Interviewer: The target is an antibiotic biosynthesis monooxygenase from Actinomycetes: MSVIMIAEVAGADATFIDAMRAAGVAEALATRPGFVSHISGAADSGYRVVEVWESREAHQDWVDKVVLPNMPPGAPAPTTEYIDLLMAVPEG

The starting binder is an antibody Fv: VH: QVQLQQSGAELARPGASVKLSCKASGYTFTIHQIQWLKQRPGQGLEWIGAIQPGNGITKFTQKFKDKATLTADKSSTTAYMQLSSLASEDSAVYYCARWDLELNALDYWGQGTTLTVSS VL: QAVVTQESALTTSPGETVTLTCRSSTGAVISGYHVNWVQEKPDHLFTGLIGGTSNRIPGVPARFSGSLIGDKAALIITGAQTEDEAIYFCALRYGAYWVFGGGTKLTVL

How does it sit on the target?

Designer: It has no pose the predictions can settle on. All structures and binding effects here are computed and would need confirming by experiment. H: and L: mark the binder's heavy and light chains, numbered sequentially, and unprefixed residues are the target's. Each variant is compared with the parent sequence, the best design so far.

Interviewer: Take H:N55G in CDR-H2 with H:E102T in CDR-H3, where no contacts can be assigned yet. Is that bad news for predicted binding?

Designer: Yes, it's bad news. The pose stays uncertain, and with an amide and a negative charge removed together, neither mutation can be singled out.

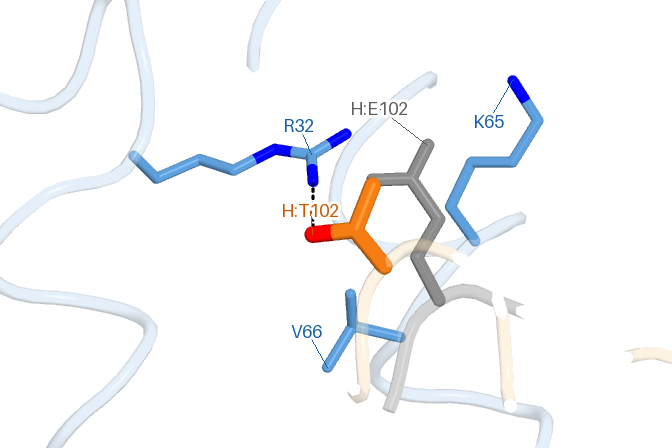
H:E102T with target R32, K65 and V66; in close-ups the old side chain is gray, the new one orange and the target's residues blue. Dashes in these pictures mark polar contacts in a single prediction; the text goes by what most predictions agree on, which may be fewer bonds.

Interviewer: Does H:E102D alone enhance predicted binding?

Designer: No, it reduces it. Aspartate keeps the charge on a shorter side chain, so reach may matter, though there is still no reliable pose to check.

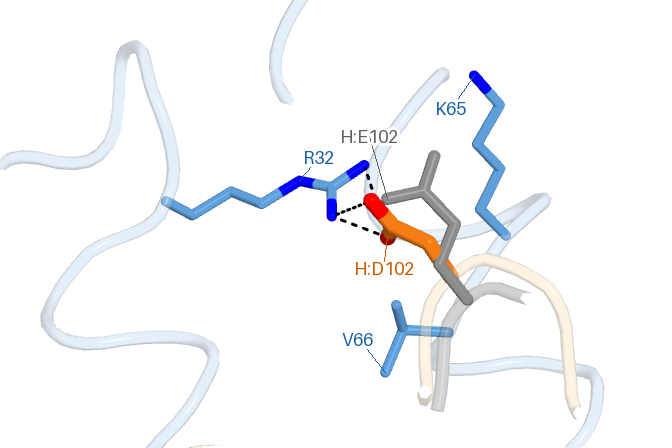
H:E102D with target R32, K65 and V66.

Interviewer: In CDR-H1, also without defined contacts, are H:T30Y and H:I31V tolerated without loss of predicted affinity?

Designer: Yes, it's about unchanged. Adding a ring and trimming the neighbouring side chain leaves the pose unresolved, and the parent sequence stays.

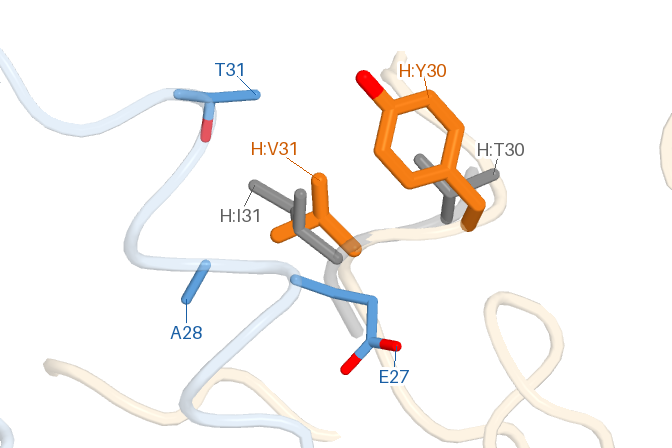
H:T30Y and H:I31V with target E27, A28 and T31.

Interviewer: Does H:T30K with H:L101T weaken or strengthen the modelled association?

Designer: It weakens it. One adds a positive charge and the other takes a hydrophobic side chain from CDR-H3, but neither design docks clearly enough to show why.

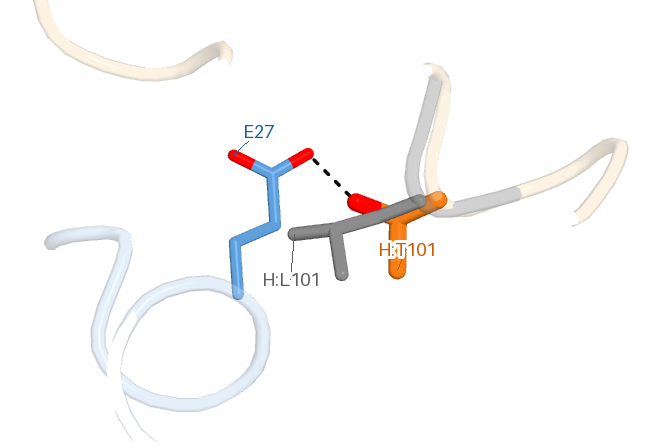
H:L101T with target E27, the old binder laid onto the new pose.

Interviewer: H:Q33N shortens a CDR-H1 side chain with no known partner. Is that bad news in the model?

Designer: No, it's good news. A pose emerges, with H:N33 hydrogen bonding to the backbone of A22 in a target helix. The shorter side chain probably holds its amide at a more suitable distance. This becomes the parent sequence.

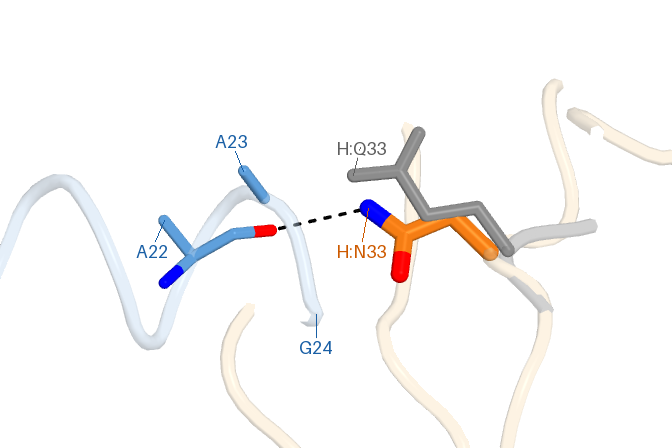
H:Q33N with target A22, A23 and G24.

Interviewer: In that pose, H:Q52 of CDR-H2 rests against G24 and E27. Does H:Q52L enhance predicted binding?

Designer: No, it reduces it, and the pose becomes uncertain again. Leucine is similar in size but nonpolar, which may suit the charged E27 less well.

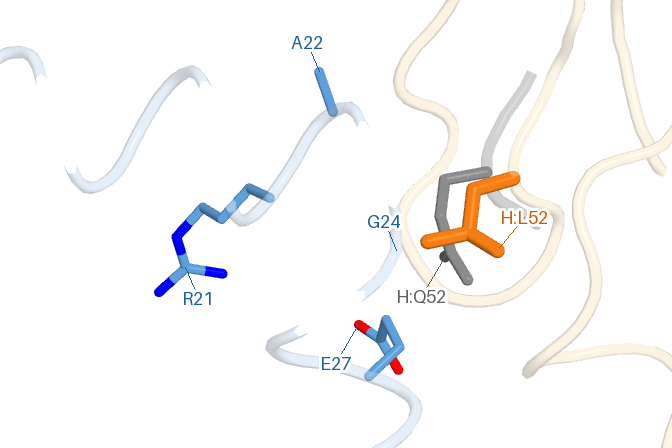
H:Q52L with target R21, A22, G24 and E27.

Interviewer: Next is H:W99R with L:H34V. The CDR-H3 tryptophan has no stable contact, while the CDR-L1 histidine lies against P69 and hydrogen bonds to its backbone. Is the pair tolerated?

Designer: Yes, and predicted affinity even improves greatly. H:R99 hydrogen bonds to N70 and the backbone of A23, while L:V34 makes no lasting contact. H:L101 gains packing on V25 and a backbone hydrogen bond to N70. H:I31 trades T31 for E27, and H:E102 loses a salt bridge to K65.

Arginine's long, hydrogen-donating side chain plausibly ties two stretches of the target together, but neither mutation is tested alone. Both enter the parent sequence.

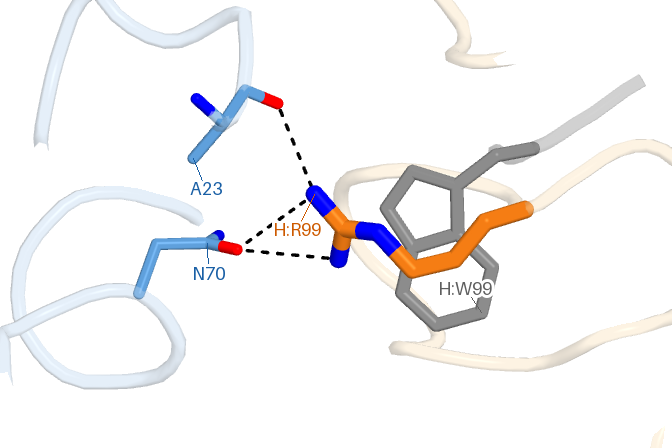
H:W99R with target A23 and N70.

Interviewer: H:I57 in CDR-H2 packs against R21 and A22, and L:G95 in CDR-L3 just grazes P73. Does H:I57E with L:G95K weaken or strengthen the predicted association?

Designer: It weakens it sharply. H:E57 keeps A22 but loses R21, despite their opposite charges. L:K95 packs against P73, and L:R93 loses its hydrogen bond to N70. Lost hydrophobic packing, a disturbed CDR-L3, or both could be responsible.

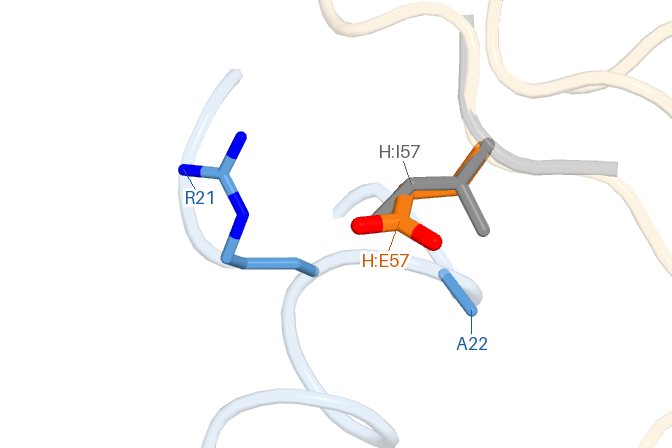
H:I57E with target R21 and A22.

Interviewer: H:E102 now forms a salt bridge with R32 and lies against K65 and V66. Is H:E102Y bad news for predicted binding?

Designer: Yes, very bad news, and the model no longer finds a reliable pose. Tyrosine has no charge to offer this basic patch. With the earlier aspartate result, that suggests the position needs both glutamate's charge and its length.

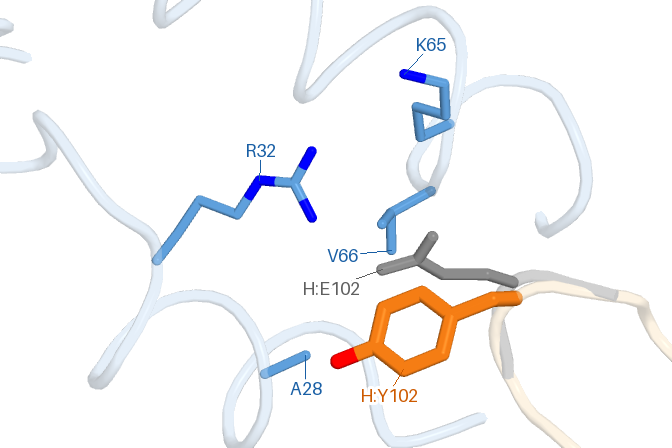
H:E102Y with target A28, R32, K65 and V66.

Interviewer: Back to L:G95, which only brushes P73. Does L:G95L enhance predicted binding?

Designer: No, it reduces it. Leucine packs against P72 and P73, but the hydrogen bond from L:R93 to N70 disappears, as it does in the lysine variant. A side chain here seems to shift the loop, costing more than the added packing returns.

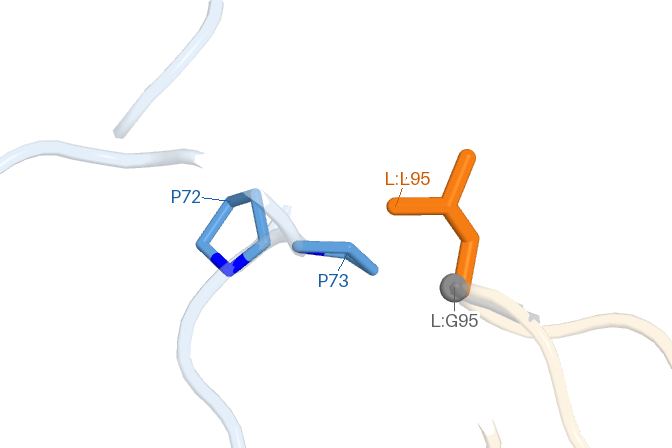
L:G95L with target P72 and P73.

Interviewer: L:G32 in CDR-L1 also skims P73. Is L:G32L with L:G95W tolerated without loss of affinity?

Designer: No, much of the predicted affinity is lost, along with a definite pose. Replacing both glycines with bulky residues may crowd the target's proline-rich loop, though their separate effects are unknown.

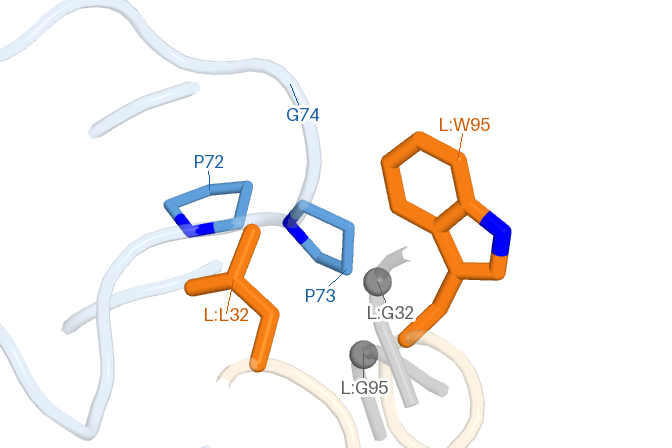
L:G32L and L:G95W with target P72, P73 and G74.

Interviewer: H:Q52 still sits against G24 and E27. On the present parent sequence, does H:Q52L weaken or strengthen the modelled association?

Designer: It weakens it again. This time the pose holds, and leucine keeps G24 but loses E27. H:N55 also stops packing against R21, and H:L101 against V25. Glutamine may help seat its neighbours as well as suit the polar surface.

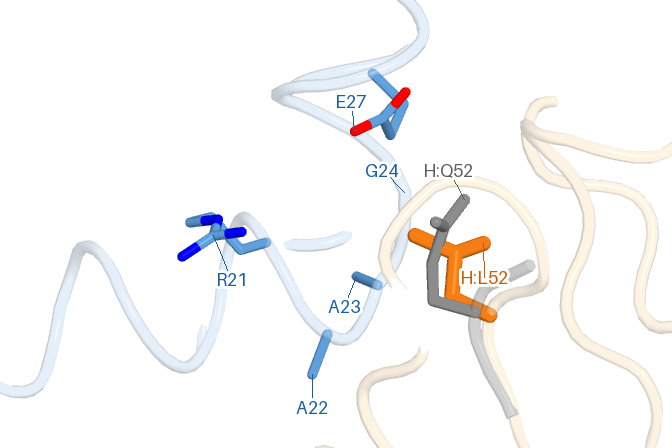
H:Q52L with target R21, A22, A23, G24 and E27.

Interviewer: L:R93 in CDR-L3 hydrogen bonds to N70. Is L:R93W bad news for predicted binding?

Designer: Yes, by a wide margin, and the docking becomes uncertain. A rigid indole probably cannot reach N70 as the flexible arginine does, and its bulk may interfere too.

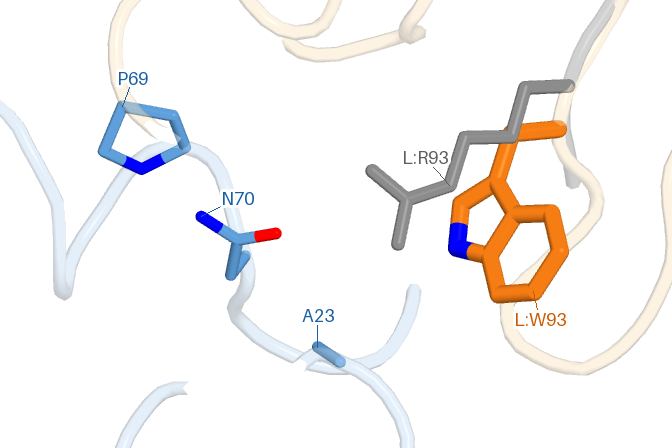
L:R93W with target A23, P69 and N70.

Interviewer: H:Q52 meets G24 and E27, while H:N55 packs against R21 and hydrogen bonds to its backbone. Does H:Q52F with H:N55T enhance predicted binding?

Designer: No, it reduces it greatly, leaving no dependable pose. Both CDR-H2 amides are gone. That fits the apparent dislike of hydrophobic residues at H:52, but the threonine may contribute.

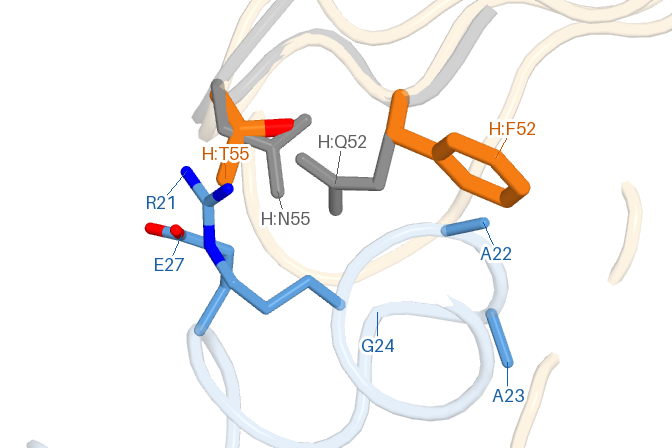
H:Q52F and H:N55T with target R21, A22, A23, G24 and E27, the variant laid onto the parent's pose.

Interviewer: L:V29 in CDR-L1 has no consistent contact with the target. Is L:V29S tolerated?

Designer: Yes, and predicted affinity even improves. Serine makes no stable contact either, so the contacts don't explain it. A small polar residue might suit the loop's shape or exposure better. It joins the parent sequence.

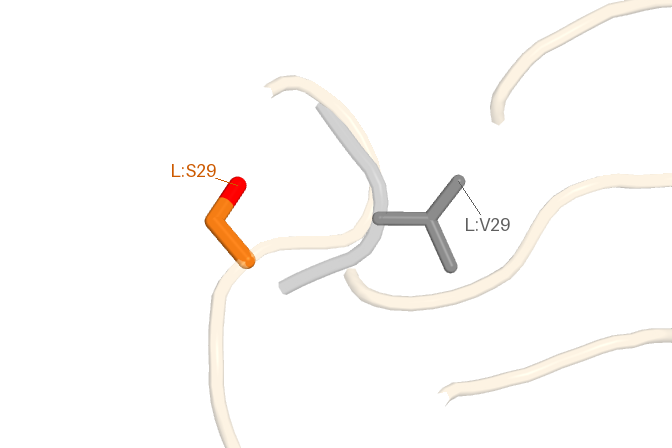
L:V29S, the old binder laid onto the new pose, with no target residue close enough to draw.

Interviewer: H:I31 now packs against A28. Does H:I31A weaken or strengthen the predicted association?

Designer: It weakens it considerably. Alanine makes no lasting contact, and H:L101 loses V25, although H:K59 picks up A22. Hydrophobic bulk seems needed to reach this helix. The earlier valine keeps most of that bulk, though its neutral result comes with another mutation and no clear pose.

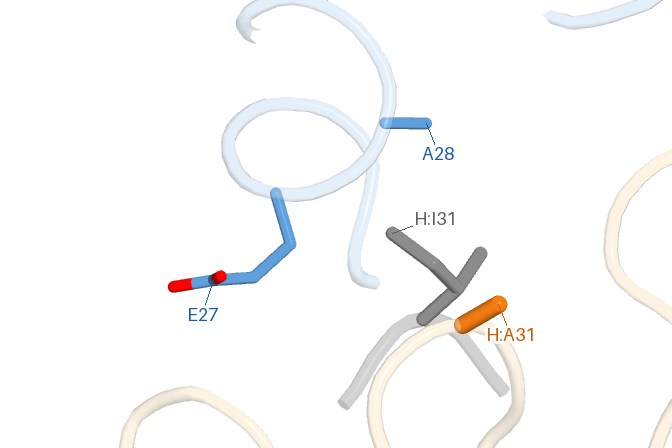
H:I31A with target E27 and A28.

Interviewer: H:N55 lies against R21 and hydrogen bonds to its backbone, and now to E27 too. Is H:N55V bad news in the model?

Designer: Yes, it's bad news. Valine only brushes R21 and E27, and new packing of H:T30 on E27 doesn't compensate. The lost hydrogen bonds are the likely cause, and the variants carrying glycine or threonine here also lack the amide.

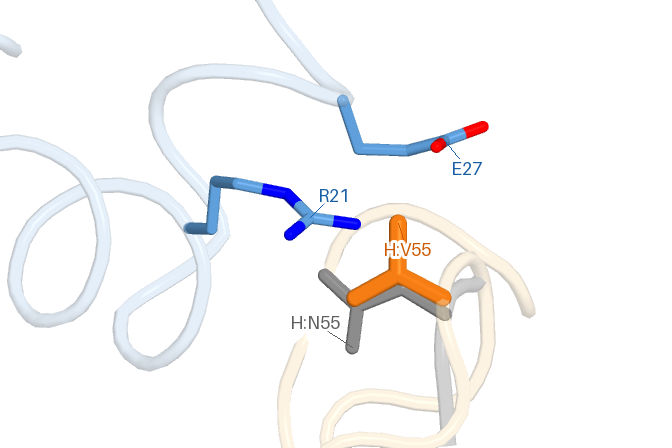
H:N55V with target R21 and E27.

Interviewer: Which design is best overall?

Designer: The one carrying H:Q33N, H:W99R, L:H34V and L:V29S. It has a confidently modelled interface and is predicted to bind far better than the start.

Its sequence is: VH: QVQLQQSGAELARPGASVKLSCKASGYTFTIHNIQWLKQRPGQGLEWIGAIQPGNGITKFTQKFKDKATLTADKSSTTAYMQLSSLASEDSAVYYCARRDLELNALDYWGQGTTLTVSS VL: QAVVTQESALTTSPGETVTLTCRSSTGASISGYVVNWVQEKPDHLFTGLIGGTSNRIPGVPARFSGSLIGDKAALIITGAQTEDEAIYFCALRYGAYWVFGGGTKLTVL

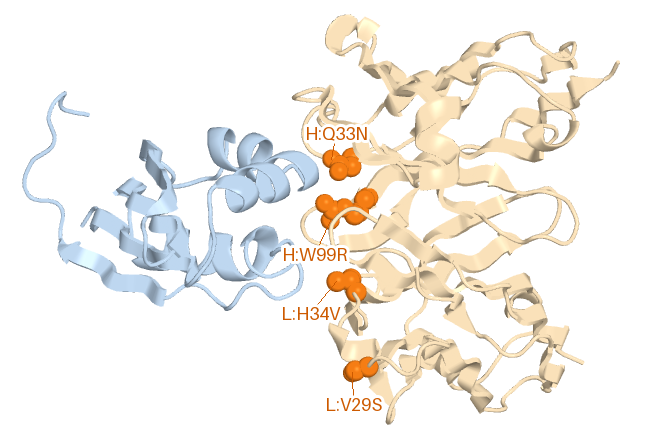
The whole final complex, with the target pale blue, the binder pale orange and side chains that differ from the start as orange spheres.

Interviewer: What does this target want from a binder?

Designer: Along the largely helical stretch from R21 to A28, the predictions favor amides backed by hydrophobic packing. H:N33 and H:N55 hydrogen bond to the target's backbone, H:N55 also reaches E27, and H:Q52 rests on G24 and E27. H:I31 covers A28, and H:I57 covers R21 and A22.

At the loop around N70, they favor long hydrogen-bond donors, H:R99 and L:R93, with H:R99 also reaching A23. H:L101 packs across G24, V25 and V66 while its backbone meets N70. H:N104 hydrogen bonds to the backbone of P69, and L:Y94 lies against P73, though neither is varied. The basic patch at R32 and K65 suits a full-length glutamate at H:102. Away from the contacts, serine is preferred to valine at L:29.

The predictions argue against hydrophobic replacements at H:52 and H:55, aromatics at H:102 or L:93, alanine at H:31, and bulk at L:G95, where extra packing comes at the expense of a hydrogen bond to N70.